Student: The target is a bacterial lipoprotein: MAGSQVGCGQPHGERKARAMTAPDTILVSRDPYAPIVTEHDGRLMYRIYIESGHASFYRDFPVDPDAVRVLRDDAERFYFLFAALHHPYQLSATNLSDAERERTFRTILFAGRDEVEAFMTELDRASNGAVANLLRIFTQADYRQLRAGRWFDMGAGTPAA

The starting nanobody, numbered sequentially along its chain, is: QVQLQESGGGLVQPGGSLRLSCAASGSLDDSDSVGWYRQVPGKERELVATIFLGDKTAFADSARGRFTISRGNAKNTVYLQMNNLKPEDTAVYYCWSFNPRTRRPATWGQGTQVTVSS

All structures and changes in binding here are computed predictions, not laboratory measurements.

What does F52L+P100N do to the nanobody?

Tutor: Predicted binding is reduced, so the starting design remains the incumbent. Binder Phe52 in CDR2 loses its aromatic ring, and rigid Pro100 in CDR3 becomes a polar asparagine. Neither design is placed reliably on the target, so contacts cannot explain the difference.

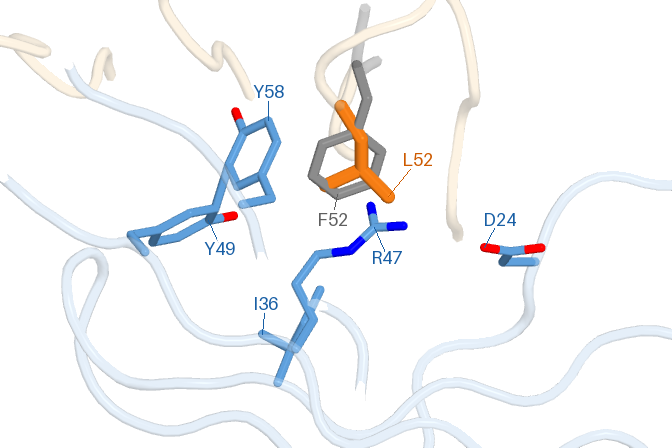
F52L is shown with the old side chain in gray, the new one in orange, and target Asp24, Ile36, Arg47, Tyr49 and Tyr58 in blue. Only one of the repeated predictions is pictured each time, with dashes for its possible hydrogen bonds; the description keeps to bonds found in a majority of the models.

Student: What about F52L+T57S?

Tutor: Predicted affinity falls. Besides the leucine swap, this mutant removes a methyl group from binder Thr57 in CDR2 while keeping a hydroxyl. Its placement is also too uncertain to suggest a cause.

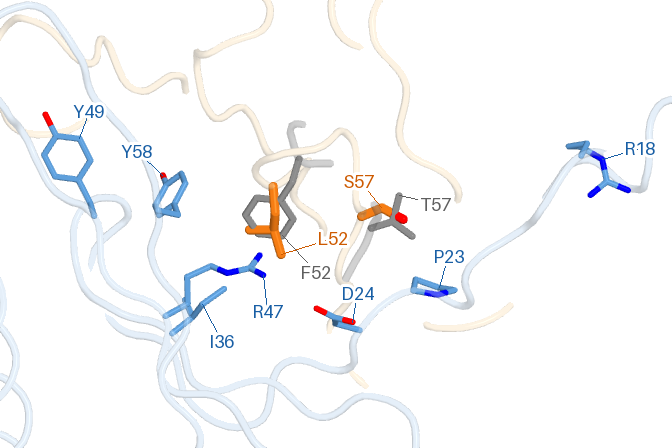
F52L+T57S is shown near target Pro23, Asp24, Arg47, Tyr49 and Tyr58.

Student: And T57E+P100N?

Tutor: That pair is computed to be unfavorable. It puts a negative charge in CDR2 along with the asparagine in CDR3. There is still no dependable binding arrangement, and neither mutation can be blamed separately.

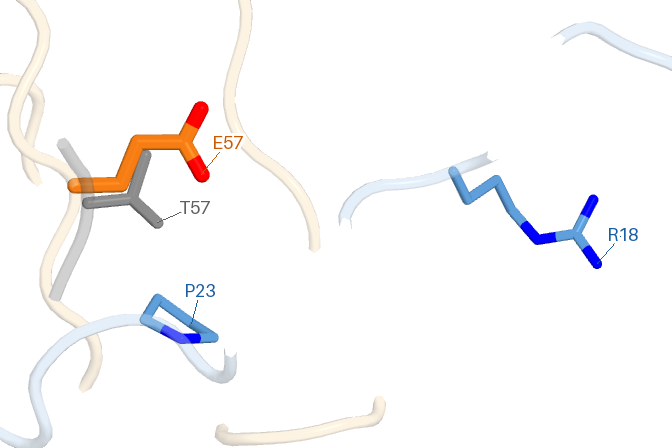
T57E is shown beside target Arg18 and Pro23.

Student: How does D30Y fare?

Tutor: Predicted binding is essentially unchanged, and the starting design stays. Replacing the binder's acidic Asp30 in CDR1 with a large aromatic residue leaves the nanobody without a settled position on the target.

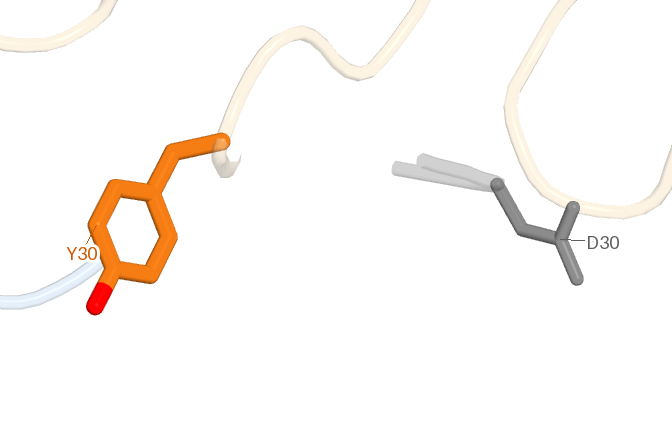
D30Y is shown with the old binder laid onto the new pose and no target residue near enough to draw.

Student: What happens with F59L?

Tutor: Predicted affinity rises sharply, and this mutant becomes the incumbent. The nanobody now has a well-defined position. Its Leu59, in CDR2, rests against target Pro23 and forms backbone-to-backbone hydrogen bonds with target Asp24 and Ile26, much as neighboring strands pair in a sheet. Those bonds need no particular side chain, so the likely inference is that the smaller leucine fits more easily beside Pro23 and helps the backbones align.

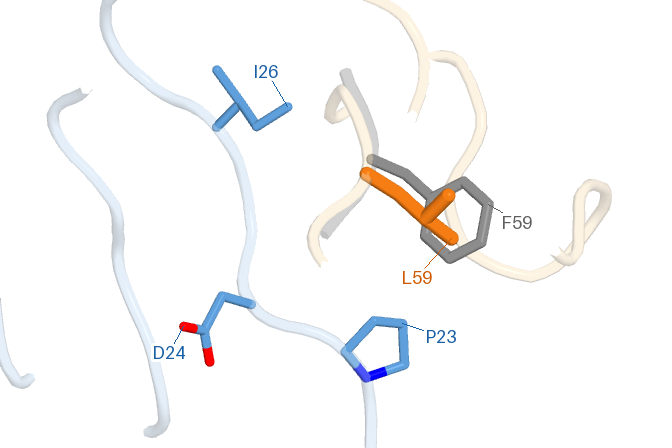
F59L is shown with target Pro23, Asp24 and Ile26.

Student: What does D32H+S33P do on top of that?

Tutor: Predicted binding is improved, and both CDR1 mutations are carried forward. Before, binder Asp32 touched target Tyr58 and binder Ser33 hydrogen-bonded to it. Now His32 lies against target Ser56 and hydrogen-bonds to it, while Pro33 meets target Tyr33 and Tyr49, with a backbone hydrogen bond to the former. Elsewhere, binder Tyr37 gains a hydrogen bond to the backbone of target Arg30, and binder Phe98 loses contact with target Tyr49. Proline's ring suits aromatic faces and histidine suits a hydroxyl partner, so either or both could be responsible.

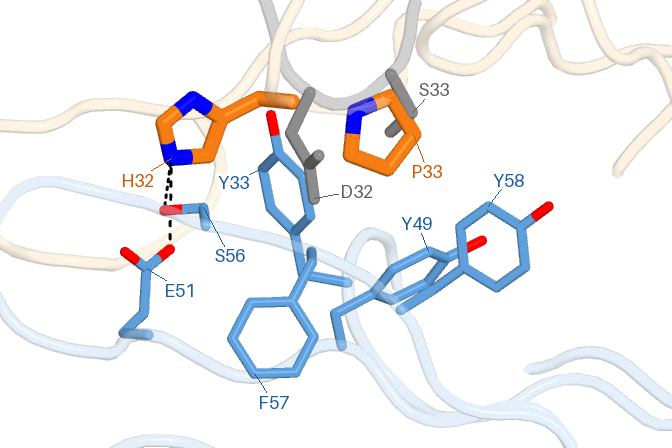
D32H+S33P is shown among target Tyr33, Tyr49, Glu51, Ser56 and Tyr58.

Student: How about F52L+T57E?

Tutor: It is computed to be strongly unfavorable. Binder Phe52 lay against target Arg47, Tyr49 and Tyr58, and leucine trades Tyr49 for target Ile36. Binder Glu57 keeps threonine's backbone bond to target Asp24 and also touches target Pro23. Although binder Leu53 picks up target Phe57 and Tyr58, binder His32 lets go of target Ser56, and binder Asp55 loses its salt bridge to target Arg15. A glutamate near the acidic Asp24 may be costly, but its effect cannot be separated from the leucine's.

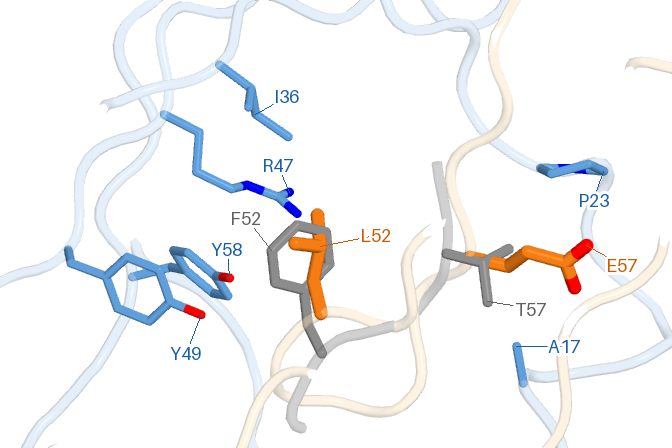
F52L+T57E is shown with target Pro23, Ile36, Arg47, Tyr49 and Tyr58.

Student: What is the result for K56F?

Tutor: Predicted affinity falls steeply. Binder Lys56 in CDR2 formed a salt bridge with target Asp60 and leaned on target Tyr58, though it sat near the similarly charged target Arg47. Phenylalanine contacts target Lys16 instead, the nanobody shifts, and binder His32 and Tyr37 lose their hydrogen bonds to the target. The lysine's charge pairing apparently outweighs any repulsion from Arg47.

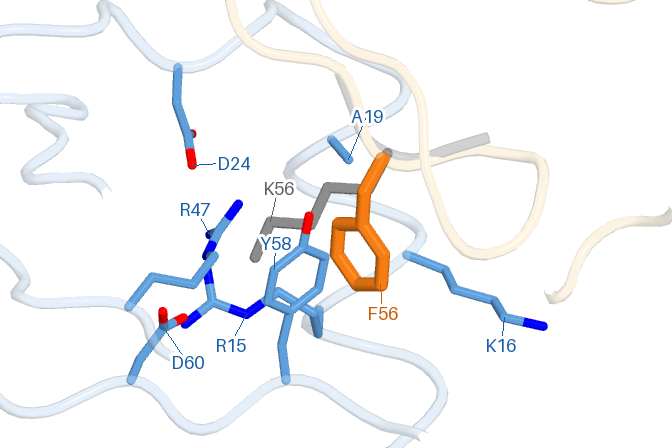
K56F is shown with target Lys16, Asp24, Arg47, Tyr58 and Asp60.

Student: And for A58W+W96Y?

Tutor: Predicted binding is greatly reduced, and the nanobody can no longer be placed with confidence. Binder Ala58 in CDR2 fitted against target Asp24 and Ile26, and binder Trp96 in CDR3 covered target Pro32 and Tyr33. Tryptophan may be too bulky beside the paired backbones, or tyrosine may cover the target loop less well, or both.

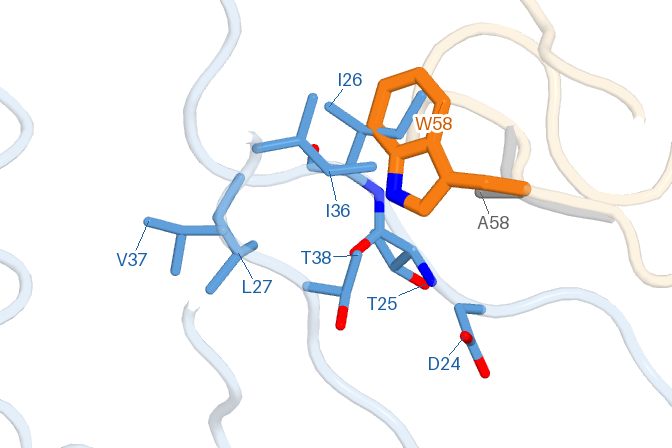
A58W is shown with the mutant laid onto the earlier design's pose, near target Asp24, Thr25, Ile26, Ile36 and Thr38.

Student: What does F52I give?

Tutor: Predicted affinity rises, making this the new incumbent. Binder Ile52 keeps phenylalanine's contacts with target Tyr49 and Tyr58 but leaves target Arg47, which binder Lys56 now touches. Binder Ser31 also reaches target Ser56, while binder Tyr37, Ser70 and Arg71 lose hydrogen bonds to the target. A compact, beta-branched side chain may fit the two tyrosines better. Leucine appears here only alongside other mutations, so it cannot be compared cleanly with isoleucine.

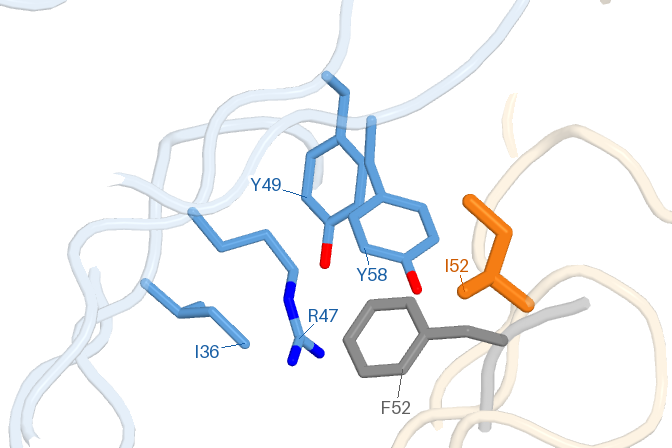
F52I is shown with target Ile36, Arg47, Tyr49 and Tyr58.

Student: How does P33Y+L59F compare?

Tutor: Predicted binding is reduced. The binder's new tyrosine meets target Tyr33 and Tyr49 as proline did, and binder Phe59 keeps leucine's backbone bonds and its contact with target Pro23. However, the nanobody moves: target Ser56 gains binder Pro100 but loses its contact with binder Ser31 and its hydrogen bond to binder His32. Phenylalanine therefore permits the backbone pairing, but one or both larger rings may nudge CDR1 out of place.

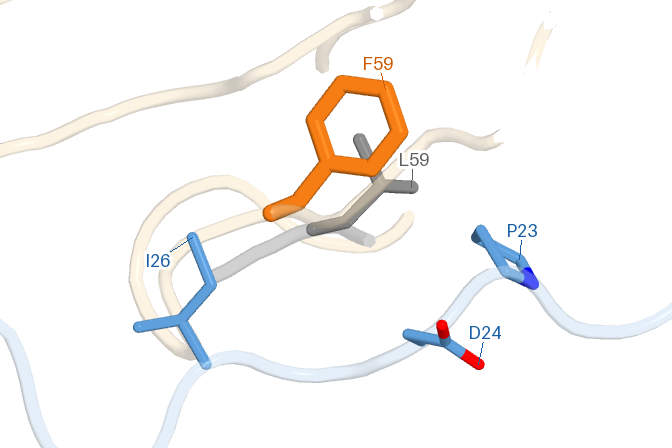
L59F is shown beside target Pro23, Asp24 and Ile26.

Student: What about A58P+L59M?

Tutor: Predicted affinity falls a long way. Binder Pro58 keeps alanine's contact with target Ile26 but exchanges target Asp24 for Ile36, while binder Met59 retains leucine's partners. The nanobody repositions, bringing its Asp61 to target Thr25 and its Pro100 to target Glu51, and pulling its His32 off target Ser56. Proline generally fits strands poorly, which could matter here, though methionine may contribute too.

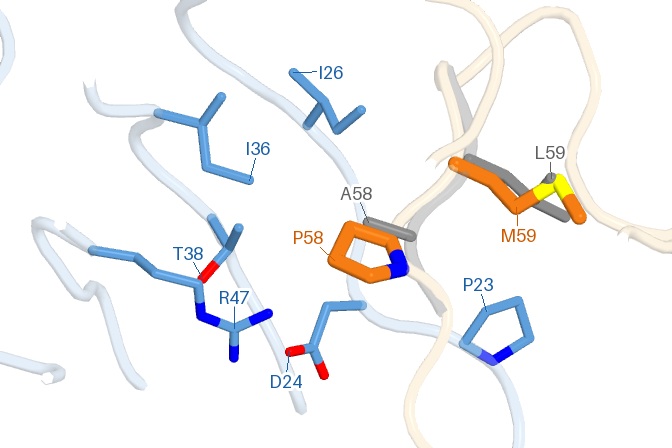
A58P+L59M is shown with target Pro23, Asp24, Ile26 and Ile36.

Student: And L53V+L59R?

Tutor: This mutant is computed to be unfavorable. Binder Leu53 in CDR2 touched target Tyr58, whereas valine finds no consistent partner. Binder Arg59 keeps leucine's contacts and adds a hydrogen bond to target Thr25. As the nanobody shifts, its Ile52 replaces its Lys56 against target Arg47, its Asp61 replaces its Arg64 against target Thr25, and its Ser31 leaves target Ser56. The extra hydrogen bond seemingly does not make up for the rearrangement, whichever mutation causes it.

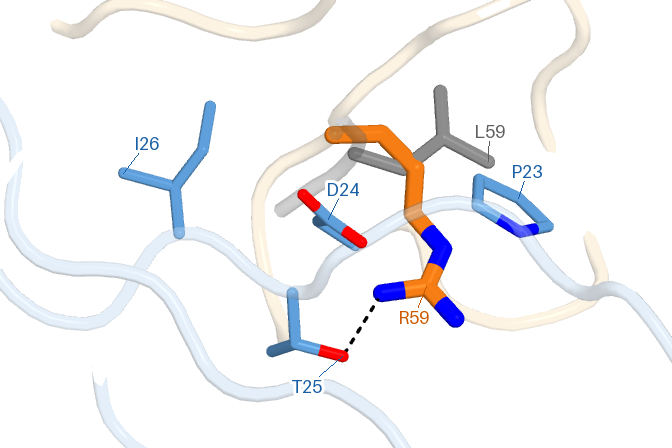
L59R is shown with target Pro23, Asp24, Thr25 and Ile26.

Student: What comes of L53G+F98Y?

Tutor: Predicted binding is improved, and the pair joins the incumbent. Binder Gly53 gives up leucine's contact with target Tyr58 and only grazes target Gly9. Binder Tyr98 in CDR3 sits against target Tyr33 and Glu51, just as phenylalanine did, and binder Lys56 no longer presses on target Arg47. The contacts do not clearly explain the gain, although glycine might let CDR2 relax and ease the crowding of those positive charges.

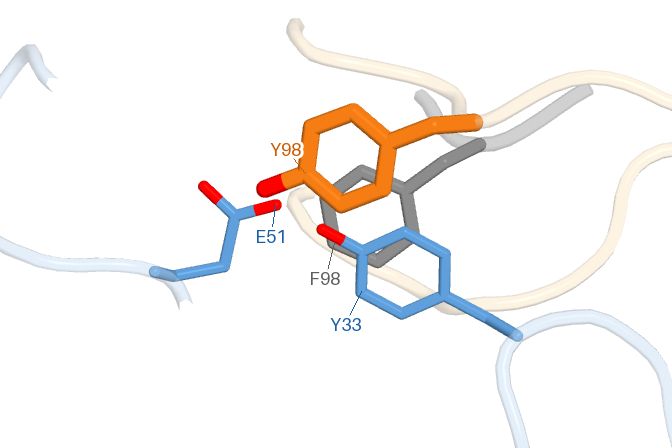
F98Y is shown beside target Tyr33 and Glu51.

Student: What if Y98F restores the phenylalanine?

Tutor: Predicted binding is about the same, so the incumbent keeps Tyr98. Either ring contacts target Tyr33 and Glu51. The hydroxyl seems to add little, which points to L53G as the main source of the preceding gain.

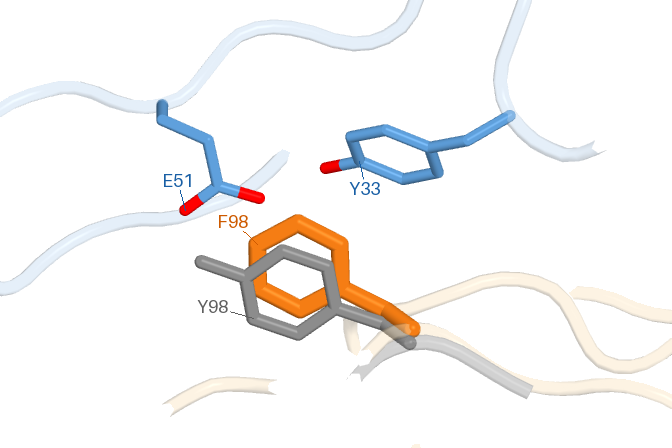
Y98F is shown beside target Tyr33 and Glu51.

Student: Which design is best overall?

Tutor: The one carrying D32H+S33P+F52I+L53G+F59L+F98Y. Its predicted binding is greatly improved over the start, and its interface is modelled with confidence.

Its sequence is: QVQLQESGGGLVQPGGSLRLSCAASGSLDDSHPVGWYRQVPGKERELVATIIGGDKTALADSARGRFTISRGNAKNTVYLQMNNLKPEDTAVYYCWSYNPRTRRPATWGQGTQVTVSS

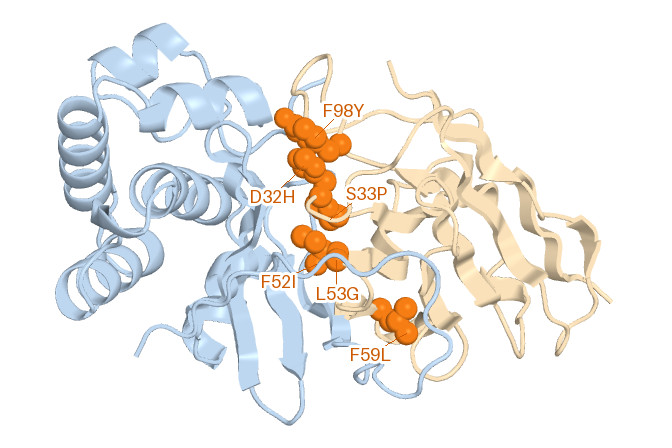
The whole complex is shown with the target in pale blue, the binder in pale orange, and side chains that differ from the start as orange spheres.

Student: So what does this target want from a binder?

Tutor: The predictions favor backbone pairing of binder Thr57 and Leu59 with the target strand at Asp24 and Ile26, with a small alanine between them and the leucine against target Pro23. They favor compact nonpolar side chains, binder Pro33 and Ile52, on the patch formed by target Tyr33, Tyr49 and Tyr58, and glycine at binder position 53. Binder Trp96 covers target Pro32 and Tyr33, and either phenylalanine or tyrosine serves at binder position 98.

Among polar residues, they favor binder His32, which hydrogen-bonds to target Ser56 and Glu51 in the best design, and positively charged binder Lys56, whose salt bridge there is with target Asp24.

The clearest thing to avoid is phenylalanine at binder position 56. With less certainty, because they come in paired mutations, the predictions also disfavor glutamate at 57, tryptophan or proline at 58, and methionine or arginine at 59. Several mutants with reduced predicted binding keep their local contacts yet loosen CDR1 from target Ser56, so the favored designs hold that loop and the paired strand in place together.